Interviewer: The target is vitellogenin-1, a yolk protein precursor from Caenorhabditis elegans, and the binder is an antibody Fv.

The target sequence, possibly a single domain, is: SVCKVQKNQIRTFDDVLYNTPLTTCYSLIAKDCSEEPTFAVLSKKTEKNSEEMIIKVIRGEQEIVAQLQNEEIRVKVDGKKILSEDYSAHQIERLGESDIVIELPEGEVRFDGYTIKTQLPSYSRKNQLCGLCGNNDDESTNEFYTSDNTETKDIEEFHRSYLLKNEECE

The starting heavy and light variable domains are: VH: EVQLVQSGAEVKKPGSSVKVSCKASGGTFSNYAISWVRQAPGQGLEWMGIIIPIFGTANYAQKFQGRVTITADESTSTAYMELSSLRSEDTAVYYCARGKYRGSYFDYWGQGTLVTVSS VL: NFMLTQPHSVSESPGKTVTISCTRSSGSIASNYVQWYQQRPGSAPTTVIYEDNQRPSGVPDRFSGSIDSSSNSASLTISGLKTEDEADYYCQSYDSSTHWVVFGGGTKLTVL

Computed backbone of the complex, before any changes:
């Protein structure tokens, strides 16, 4: 299953397509919402009117932040920039000048500054995933569950429930 | 303005537990990391552990593994630290502190909570 | 899995410059950022330097931080020393191998 975030749209793990106007605040894209979480993927826009994003991946005890700068992906692990020769030590693979893959425990995230592709096995964490990418339950109707696990057909309510507003973003 | 407001001082007996709260006022925890740091009388700062609330799990210093539990409630912007099996050497001021990312500096500190462990 | 070592105390006269060292026991000081905190008696710590050499808003520019790879240390320098600078100072870094926050032992600054 693949979830794709690009151009203010999300195609969920269950192949549902909808508009999501991401902001400069982080939103929860996909997360292992079991009692023992193994990963979380978050994203925000670099600027209010940009299609360019910043991705944050929390993987066990590491926090990985990546963004495009000067046409090259810059990666920070726990706040410190790492060089491309050190990517493999952090289970990150450089696929091109501006394109990386970040390993997850049972999948991966591919990112190039404009597109986020989260790929998980179809059997992985069925009905235990949460976020804007949906729950990966093979149902393409009424996929929207808010962060408190309430079913909704209101896309804006769904999006708001995963938005991490704070004093430094809008 | 952002403030971290901690629960009040406590006096505890050896062998008991204490739970200290830390509430964000004028801010939030949901995109931040929350650490707990203690300071025994006349001593330096000692890091106890950290939680990233959106992720939901905590990481603890080895010394406190098994005795400390750090949790957060995003809906109330409140973090908690519970320390069990208290001993006299656990007498200290306990601080919560907020950082923008794992490994970052702390941009706000709580006022501290004195926990006194005596028989 | 490293320690940060600071002098126990330093003293200097008003108007002069003081430097407080923070030496890392193993691995490179440059591997992770160093922060500096000021703590007055009875108060919570406050940040005076972050990410090696950056000042938070409101911290005077007479506070500066630096890294010296040859001695494997960080330094906090306070110029134009004032009596209000009398406090305890802690350095802090991050151990990427254990994912722990590491504090130095603290330095008492006395302004005479």
């Amino acid at each position: 299953s693949v979830c794709k975030v690009q151009k203010n749209q999300i195609r969920t793990f269950d192949d549902v397509l909808y508009n999501t106007p991401l902001t400069t605040c982080y939103s929860l894209i996909a997360k292992d919402c079991s009692e023992e979480p193994t990963f979380a993927v978050l994203s925000k826009k670099t600027e209010k009117n940009s299609e360019e994003m910043i991705i944050k991946v929390i993987r066990g005890e590491q926090e990985i932040v990546a963004q495009l700068q000067n046409e090259e992906i810059r990666v920070k692990v726990d706040g410190k920039k790492i060089l491309s020769e050190d990517y493999s030590a952090h289970q990150i693979e450089r696929l091109g000048e501006s394109d990386i893959v970040i390993e997850l425990p049972e999948g991966e995230v591919r990112f190039d500054g404009y597109t986020i592709k989260t790929q998980l096995p179809s059997y992985s964490r069925k009905n235990q995933l949460c976020g804007l990418c949906g729950n990966n339950d093979d149902e393409s109707t009424n996929e929207f569950y808010t962060s408190d696990n309430t079913e909704t057909k209101d896309i804006e309510e769904f999006h708001r429930s995963y938005l991490l507003k704070n004093e430094e973003c809008e | 303005e952002v403030q971290l407001v901690q629960s009040g001082a406590e006096v505890k007996k050896p062998g008991s537990s204490v739970k200290v709260s830390c509430k964000a006022s004028g801010g939030t925890f949901s995109n931040y990391a929350i650490s707990w740091v203690r300071q025994a009388p006349g001593q330096g700062l000692e890091w106890m552990g950290i939680i990233i609330p959106i992720f939901g799990t905590a990481n603890y210093a080895q010394k406190f593994q098994g005795r400390v539990t750090i949790t957060a409630d995003e809906s109330t912007s409140t973090a908690y630290m519970e320390l069990s099996s208290l001993r006299s050497e656990d007498t200290a001021v306990y601080y919560c502190a907020r950082g923008k990312y794992r490994g970052s500096y702390f941009d706000y500190w709580g006022q501290g909570t004195l926990v006194t462990v005596s028989s | 899995n490293f320690m940060l070592t600071q002098p126990h105390s330093v003293s200097e006269s008003p108007g002069k410059t003081v430097t407080i060292s923070c030496t890392r026991s193993s691995g490179s000081i440059a591997s992770n950022y160093v922060q500096w905190y000021q703590q007055r008696p009875g108060s919570a710590p406050t940040t005076v330097i972050y990410e090696d050499n950056q000042r938070p808003s409101g911290v005077p520019d007479r506070f500066s931080g630096s890294i010296d790879s040859s001695s494997n240390s960080a330094s906090l320098t306070i110029s134009g020393l004032k009596t209000e600078d009398e406090a305890d100072y802690y350095c802090q870094s991050y151990d990427s191998s254990t994912h722990w926050v590491v504090f130095g032992g603290g330095t008492k600054l006395t302004v005479l």

Where does the antibody sit?

Designer: Across several strands and their neighbouring loops. The target offers hydrophobic side chains such as Phe39, Ile58 and Leu164 among charged ones, including Lys56, Glu61, Asp78 and Glu167. Numbering runs sequentially along each chain, without an antibody scheme. All structures and binding outcomes here are computed rather than measured.

Interviewer: The first mutant combines heavy Y32R and light H99N. Heavy Tyr32 rests against target Asn166 and hydrogen-bonds to Glu167, while light His99 touches target Glu61 and bonds to its backbone. Briefly, how does predicted binding change?

Designer: It erodes severely, and the starting design remains the baseline. The mutant has no reliable placement on the target, so its contacts are unknown. Both mutations remove a hydrogen-bonding ring, and either could be responsible.

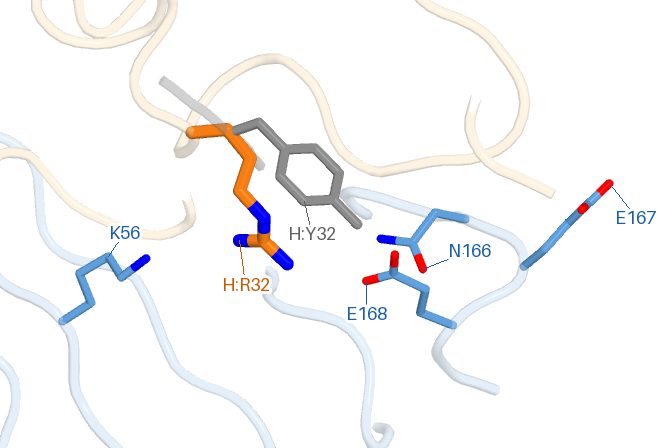
Heavy Y32R, with the old side chain gray, the new one orange, and target Lys56, Asn166, Glu167 and Glu168 blue. Here and below, any dashes link polar atoms that lie close in one sampled model; only those that persist from model to model count as bonds in the text.

Interviewer: Heavy I50V and light V101Y change residues with no consistent target contact. Is modelled binding stronger or weaker?

Designer: Neither; about equal, so the baseline stays. The replacements also make no lasting contact. Elsewhere, heavy Ile52 meets target Ile58 while heavy Tyr32 loses its bond to target Glu167, shifts that may offset each other.

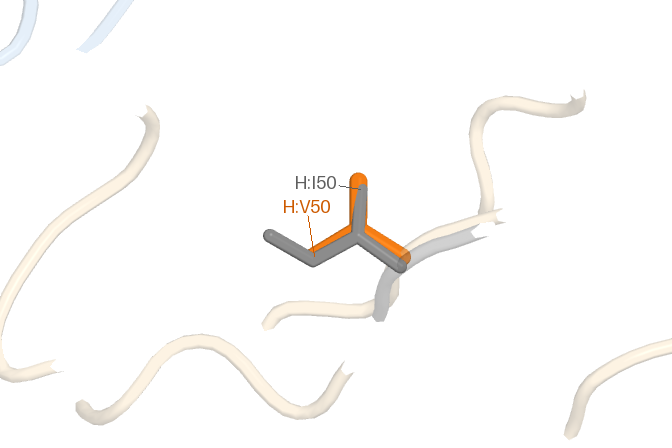
Heavy I50V, with no target residue near enough to show.

Interviewer: Light S31D replaces a serine that grazes target Lys80, and light H99R replaces the histidine bonded to target Glu61's backbone. Is predicted binding gained or reduced?

Designer: Greatly reduced, with no dependable bound arrangement. Arginine might seem suited to a nearby glutamate, but it need not preserve a backbone bond's geometry. Both mutants lacking light His99 fare badly, which suggests it matters, though neither isolates it.

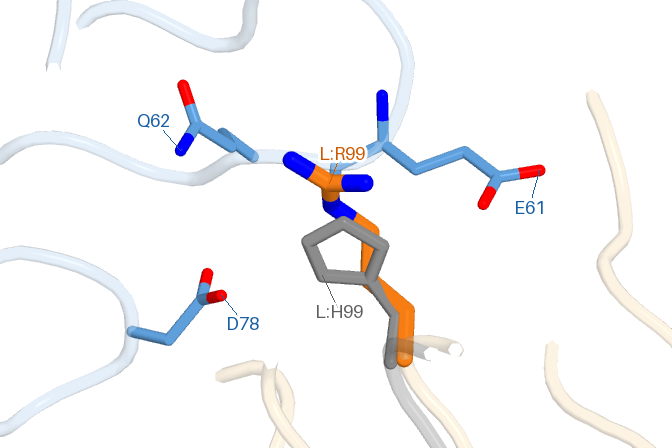
Light H99R beside target Glu61, Gln62 and Asp78.

Interviewer: Heavy I50G, Y105A and Y108I shrink side chains that have no steady hold on the target. Do they improve the modelled fit?

Designer: Yes, predicted binding improves, and this becomes the baseline. The new residues don't engage the target either. However, heavy Thr28 now lies against target Leu164 and Lys165, bonding backbone to backbone with the latter, while heavy Asn31 and Tyr32 lose some contacts. Removing bulk may let the loops settle differently, but no single mutation can take credit.

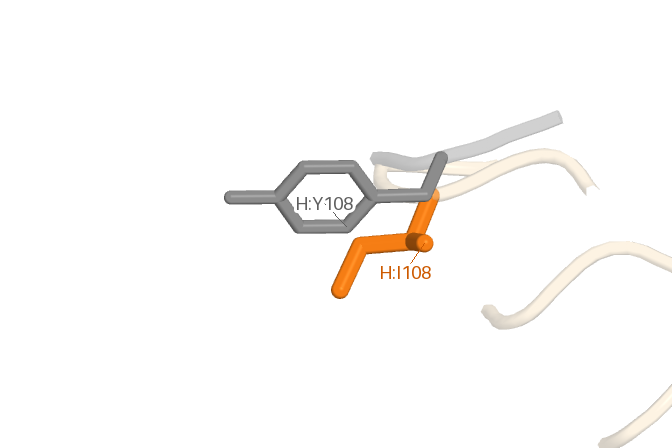
Heavy Y108I, with no target residue close enough to draw.

Interviewer: Heavy G50A and light Q54E also alter positions without stable target contacts. Is the pair an expected improvement or a liability?

Designer: A predicted liability, so it is dropped. Neither replacement engages the target. Heavy Thr28 loses its backbone bond to target Lys165, which may contribute, but other contacts appear nearby and the cause is unclear.

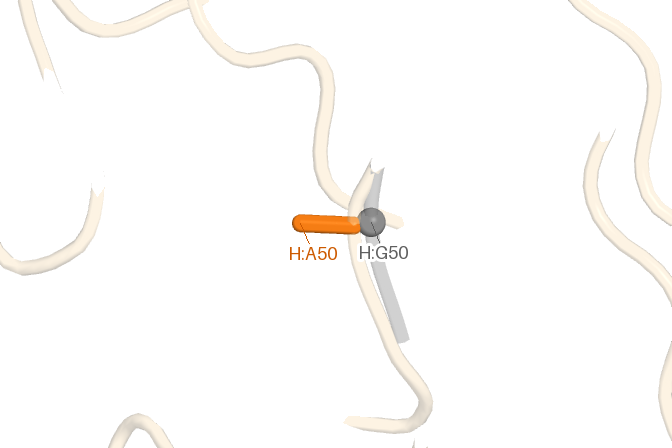
Heavy G50A, with no target residue within drawing distance.

Interviewer: Heavy Y101W enlarges a ring that lies against target Asp78 and Gly79. What does that do to computed binding?

Designer: It leaves it about as is, and tyrosine stays. Tryptophan touches the same residues, so the larger ring apparently finds nothing extra to hold.

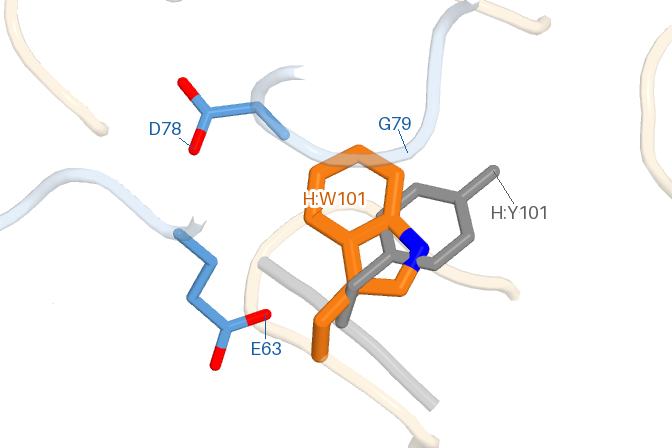
Heavy Y101W near target Glu63, Asp78 and Gly79.

Interviewer: Heavy A105Y and I108Y restore the original tyrosines where the baseline has no regular target contact. Stronger or weaker?

Designer: Far weaker in the prediction, with no trustworthy docking, so heavy Ala105 and Ile108 stay. This mutant is simply the starting design with heavy Gly50, so that glycine alone doesn't reproduce the earlier gain. One or both smaller residues probably help indirectly, perhaps by shaping the third heavy loop.

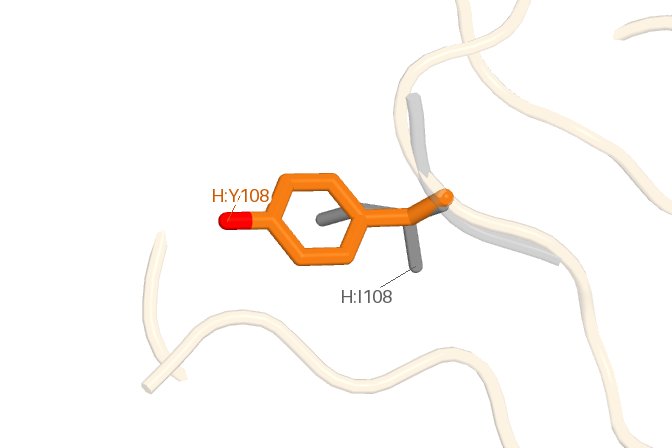
Heavy I108Y, with the old binder laid onto the new pose and no target residue close enough to show.

Interviewer: Heavy K100L replaces a lysine that now only brushes target Lys56, Glu63 and Glu168. Is expected binding gained or reduced?

Designer: Gained, and leucine joins the baseline. It only skims target Lys56 and Glu63, but heavy Tyr101 reaches target Val65, and both the heavy Gly103 backbone and light Tyr94 form hydrogen bonds with target Asp78. The benefit seems to come from better seating of the surrounding residues.

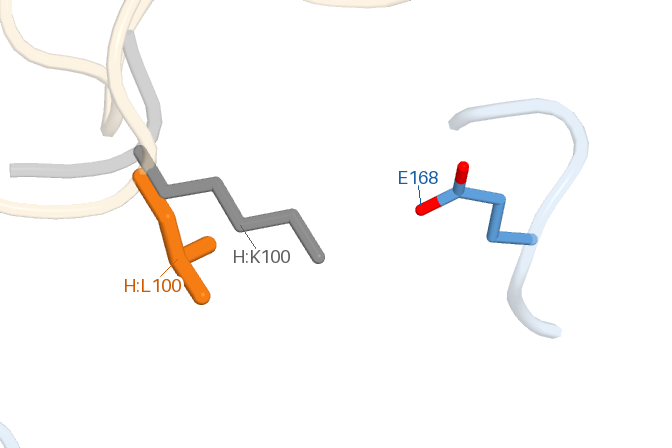
Heavy K100L near target Glu168.

Interviewer: Next come heavy N31D, G99T and L100K. Heavy Asn31 touches target Leu164 and bonds through its backbone to Lys56. Heavy Gly99 has no persistent partner, and heavy Leu100 has just those glancing contacts. Does complementarity improve?

Designer: Yes, predicted binding improves, and all three carry forward. Heavy Asp31 forms a salt bridge with target Lys56 and leans on Tyr26. Heavy Thr99 makes no steady contact, and the restored lysine remains peripheral. Charge pairing is a plausible contributor, though it isn't isolated, and the leucine is evidently dispensable in this combination.

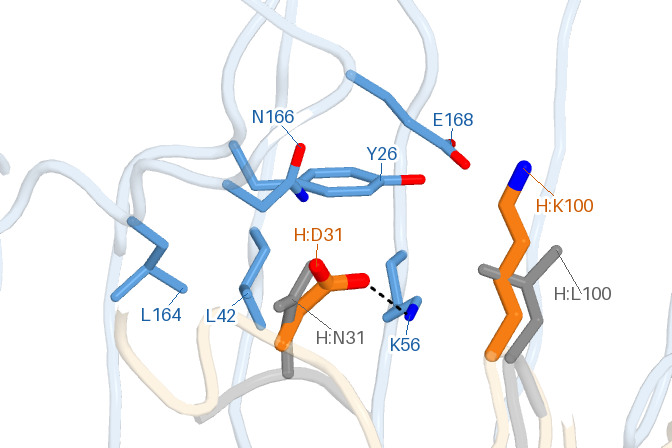
Heavy N31D and L100K with target Tyr26, Leu42, Lys56, Leu164, Asn166 and Glu168.

Interviewer: Heavy G50A, A58P and T99S all change residues without a regular target partner. Improvement or liability?

Designer: Neither; the prediction is neutral, and the baseline holds. None of the replacements engages the target. Heavy Thr57 gains a bond to target Pro37's backbone while heavy Asp31 leaves target Tyr26, so contacts seem merely to be traded.

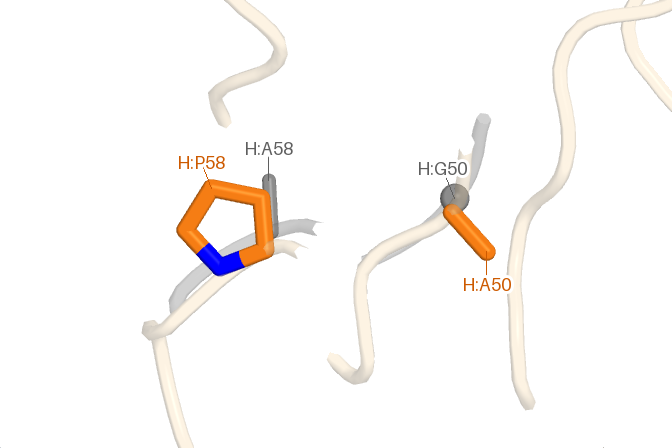
Heavy G50A and A58P, with no target residue near enough to draw.

Interviewer: Now heavy T28P comes with heavy G50A. The threonine hydrogen-bonds to target Lys165's backbone, and the glycine has no settled contact. How does modelled binding respond?

Designer: It gets a boost, and both enter the baseline. Heavy Pro28 nestles against target Asn166 and Glu168, and the heavy Gly27 backbone bonds to target Glu167, although heavy Arg98 loses its salt bridge to that glutamate. Proline restricts the backbone and may favor a useful loop shape. Heavy Ala50 still lacks a target partner, but could contribute indirectly.

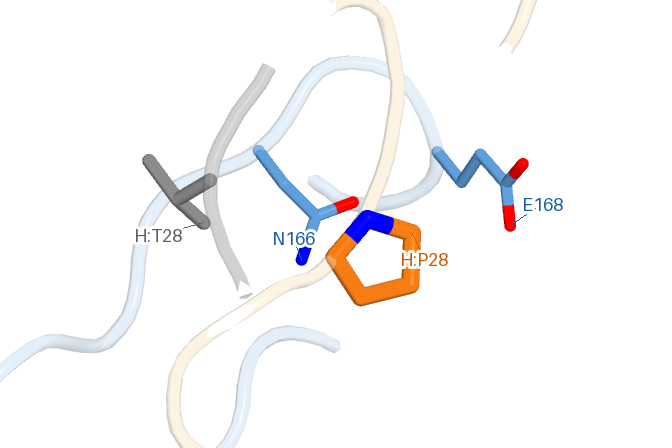
Heavy T28P beside target Asn166 and Glu168, with the old binder laid onto the new pose.

Interviewer: Heavy F55T replaces a phenylalanine that sits against target Pro37, Thr38, Phe39, Ile58 and Gly60, with its backbone bonded to target Lys31. Stronger or weaker?

Designer: Much weaker, by prediction, so phenylalanine stays. No convincing complex emerges. A small, polar threonine probably cannot cover the largely nonpolar patch that the ring occupies. Because this mutation comes alone, it points clearly to heavy Phe55 as an anchor.

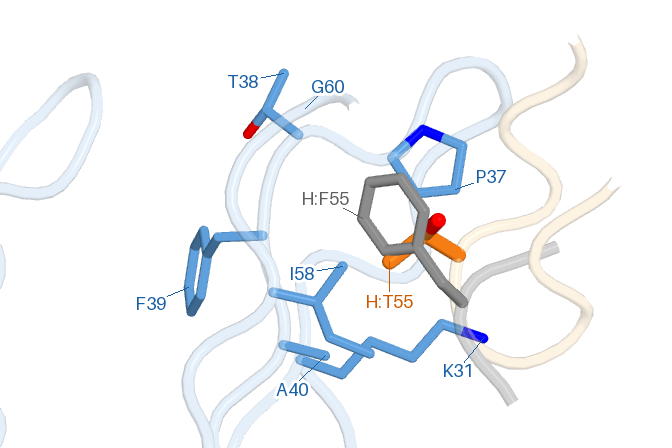
Heavy F55T among target Lys31, Pro37, Thr38, Phe39, Ala40, Ile58 and Gly60.

Interviewer: Consider heavy P28T and T99S with light N32H. The proline contacts target Asn166 and Glu168, heavy Thr99 has no firm contact, and light Asn32 just reaches target Lys80. Is computed binding gained or reduced?

Designer: Neither; it's essentially unchanged, and none is kept. Light His32 bonds to target Asp78's backbone and rests on Lys80. Heavy Thr28 contacts target Asn166 and Glu167, while heavy Ser99 stays unengaged. Heavy Asp31 loses its salt bridge, however, so gains and losses may cancel.

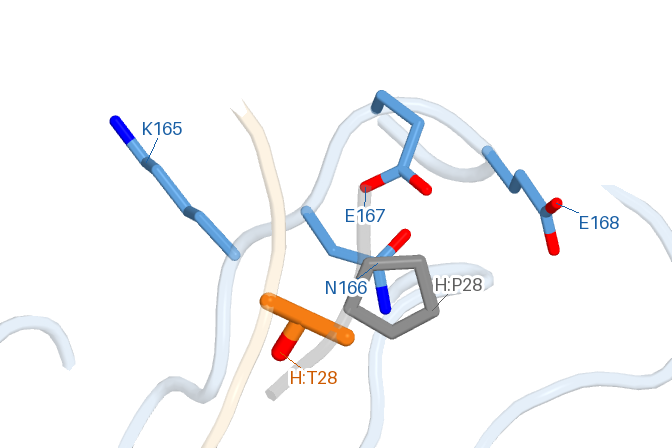
Heavy P28T with target Lys165, Asn166, Glu167 and Glu168.

Interviewer: Heavy D31N removes the charge paired with target Lys56, from a residue also touching target Tyr26 and Leu164. It comes with heavy T99S, at that noncontacting position. Does the fit improve?

Designer: No, predicted binding is about unchanged, and the baseline stands. Heavy Asn31 keeps the backbone bond to target Lys56 and the contact with Leu164, while the serine adds no contact. The salt bridge therefore looks optional, which cautions against crediting it with the earlier gain.

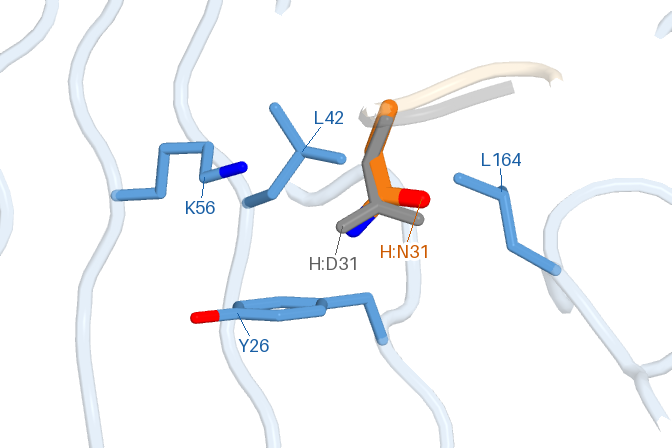
Heavy D31N near target Tyr26, Leu42, Lys56 and Leu164.

Interviewer: Heavy Y101E puts an acid in place of a ring now lying against target Glu63, Val65 and Gly79. Is it a help or a liability?

Designer: Neither; it's predicted to be neutral and isn't adopted. Glutamate retains those contacts, touches target Asp78 and forms a salt bridge with target Lys76. That attraction may be offset by the acidic neighbours and the cost of shedding water.

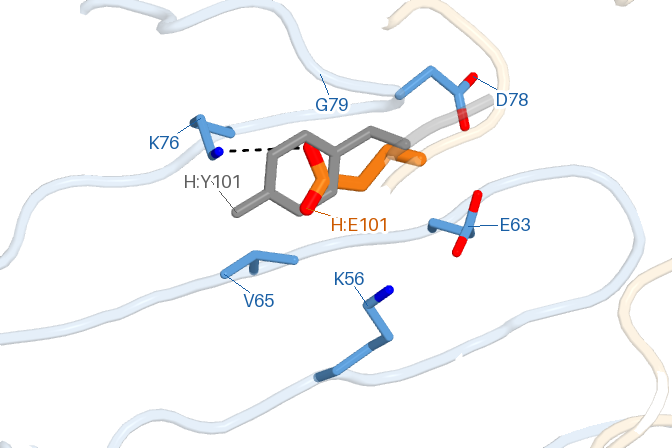
Heavy Y101E with target Lys56, Glu63, Val65, Lys76, Asp78 and Gly79.

Interviewer: Take heavy P28T and T99S by themselves, replacing the proline against target Asn166 and Glu168 and the threonine without a target partner. What happens to expected binding?

Designer: It stays much as it is, and so does the baseline. Heavy Thr28 lies against target Leu164 and Lys165, and its backbone bonds to target Lys165 and Asn166. The serine again has no lasting contact. Threonine and proline appear to offer alternative ways of holding this target loop.

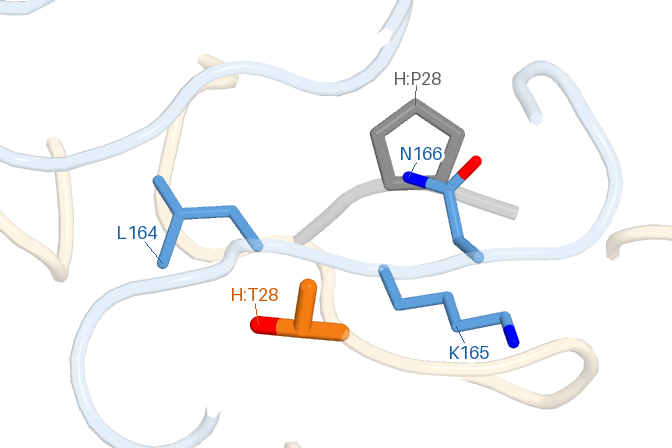
Heavy P28T near target Leu164, Lys165 and Asn166, with the old binder laid onto the new pose.

Interviewer: Which design comes out best overall?

Designer: The one carrying heavy T28P, N31D, I50A, G99T, Y105A and Y108I, with the light chain unchanged. Its predicted binding is far better than the starting design's, and its interface is modelled with confidence.

Its sequences are: VH: EVQLVQSGAEVKKPGSSVKVSCKASGGPFSDYAISWVRQAPGQGLEWMGAIIPIFGTANYAQKFQGRVTITADESTSTAYMELSSLRSEDTAVYYCARTKYRGSAFDIWGQGTLVTVSS VL: NFMLTQPHSVSESPGKTVTISCTRSSGSIASNYVQWYQQRPGSAPTTVIYEDNQRPSGVPDRFSGSIDSSSNSASLTISGLKTEDEADYYCQSYDSSTHWVVFGGGTKLTVL

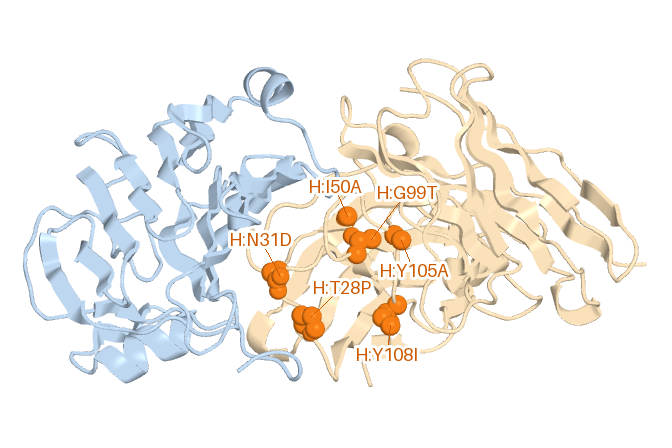
The whole final complex, with the target pale blue, the binder pale orange and side chains that differ from the start as orange spheres.

Interviewer: What does this target want from a binder?

Designer: The predictions favor a large hydrophobic ring at heavy 55, against the patch around target Phe39 and Ile58, with heavy Ile52 and Ile54 extending the nonpolar contact. Proline or threonine at heavy 28 suits the target loop from Leu164 to Glu168, and aspartate or asparagine at heavy 31 suits target Lys56. Heavy 101 accepts tyrosine, tryptophan or glutamate.

The acidic area around target Glu61, Glu63 and Asp78 is held by heavy Arg102 and Gly103 with light Tyr94 and His99, partly through backbone hydrogen bonds, although none is varied alone. Away from direct contact, the predictions favor alanine at heavy 105 together with isoleucine at heavy 108.

They argue against a small polar residue at heavy 55, against restoring both tyrosines at heavy 105 and 108 alongside heavy Gly50, and, less certainly, against replacing light His99 or heavy Tyr32.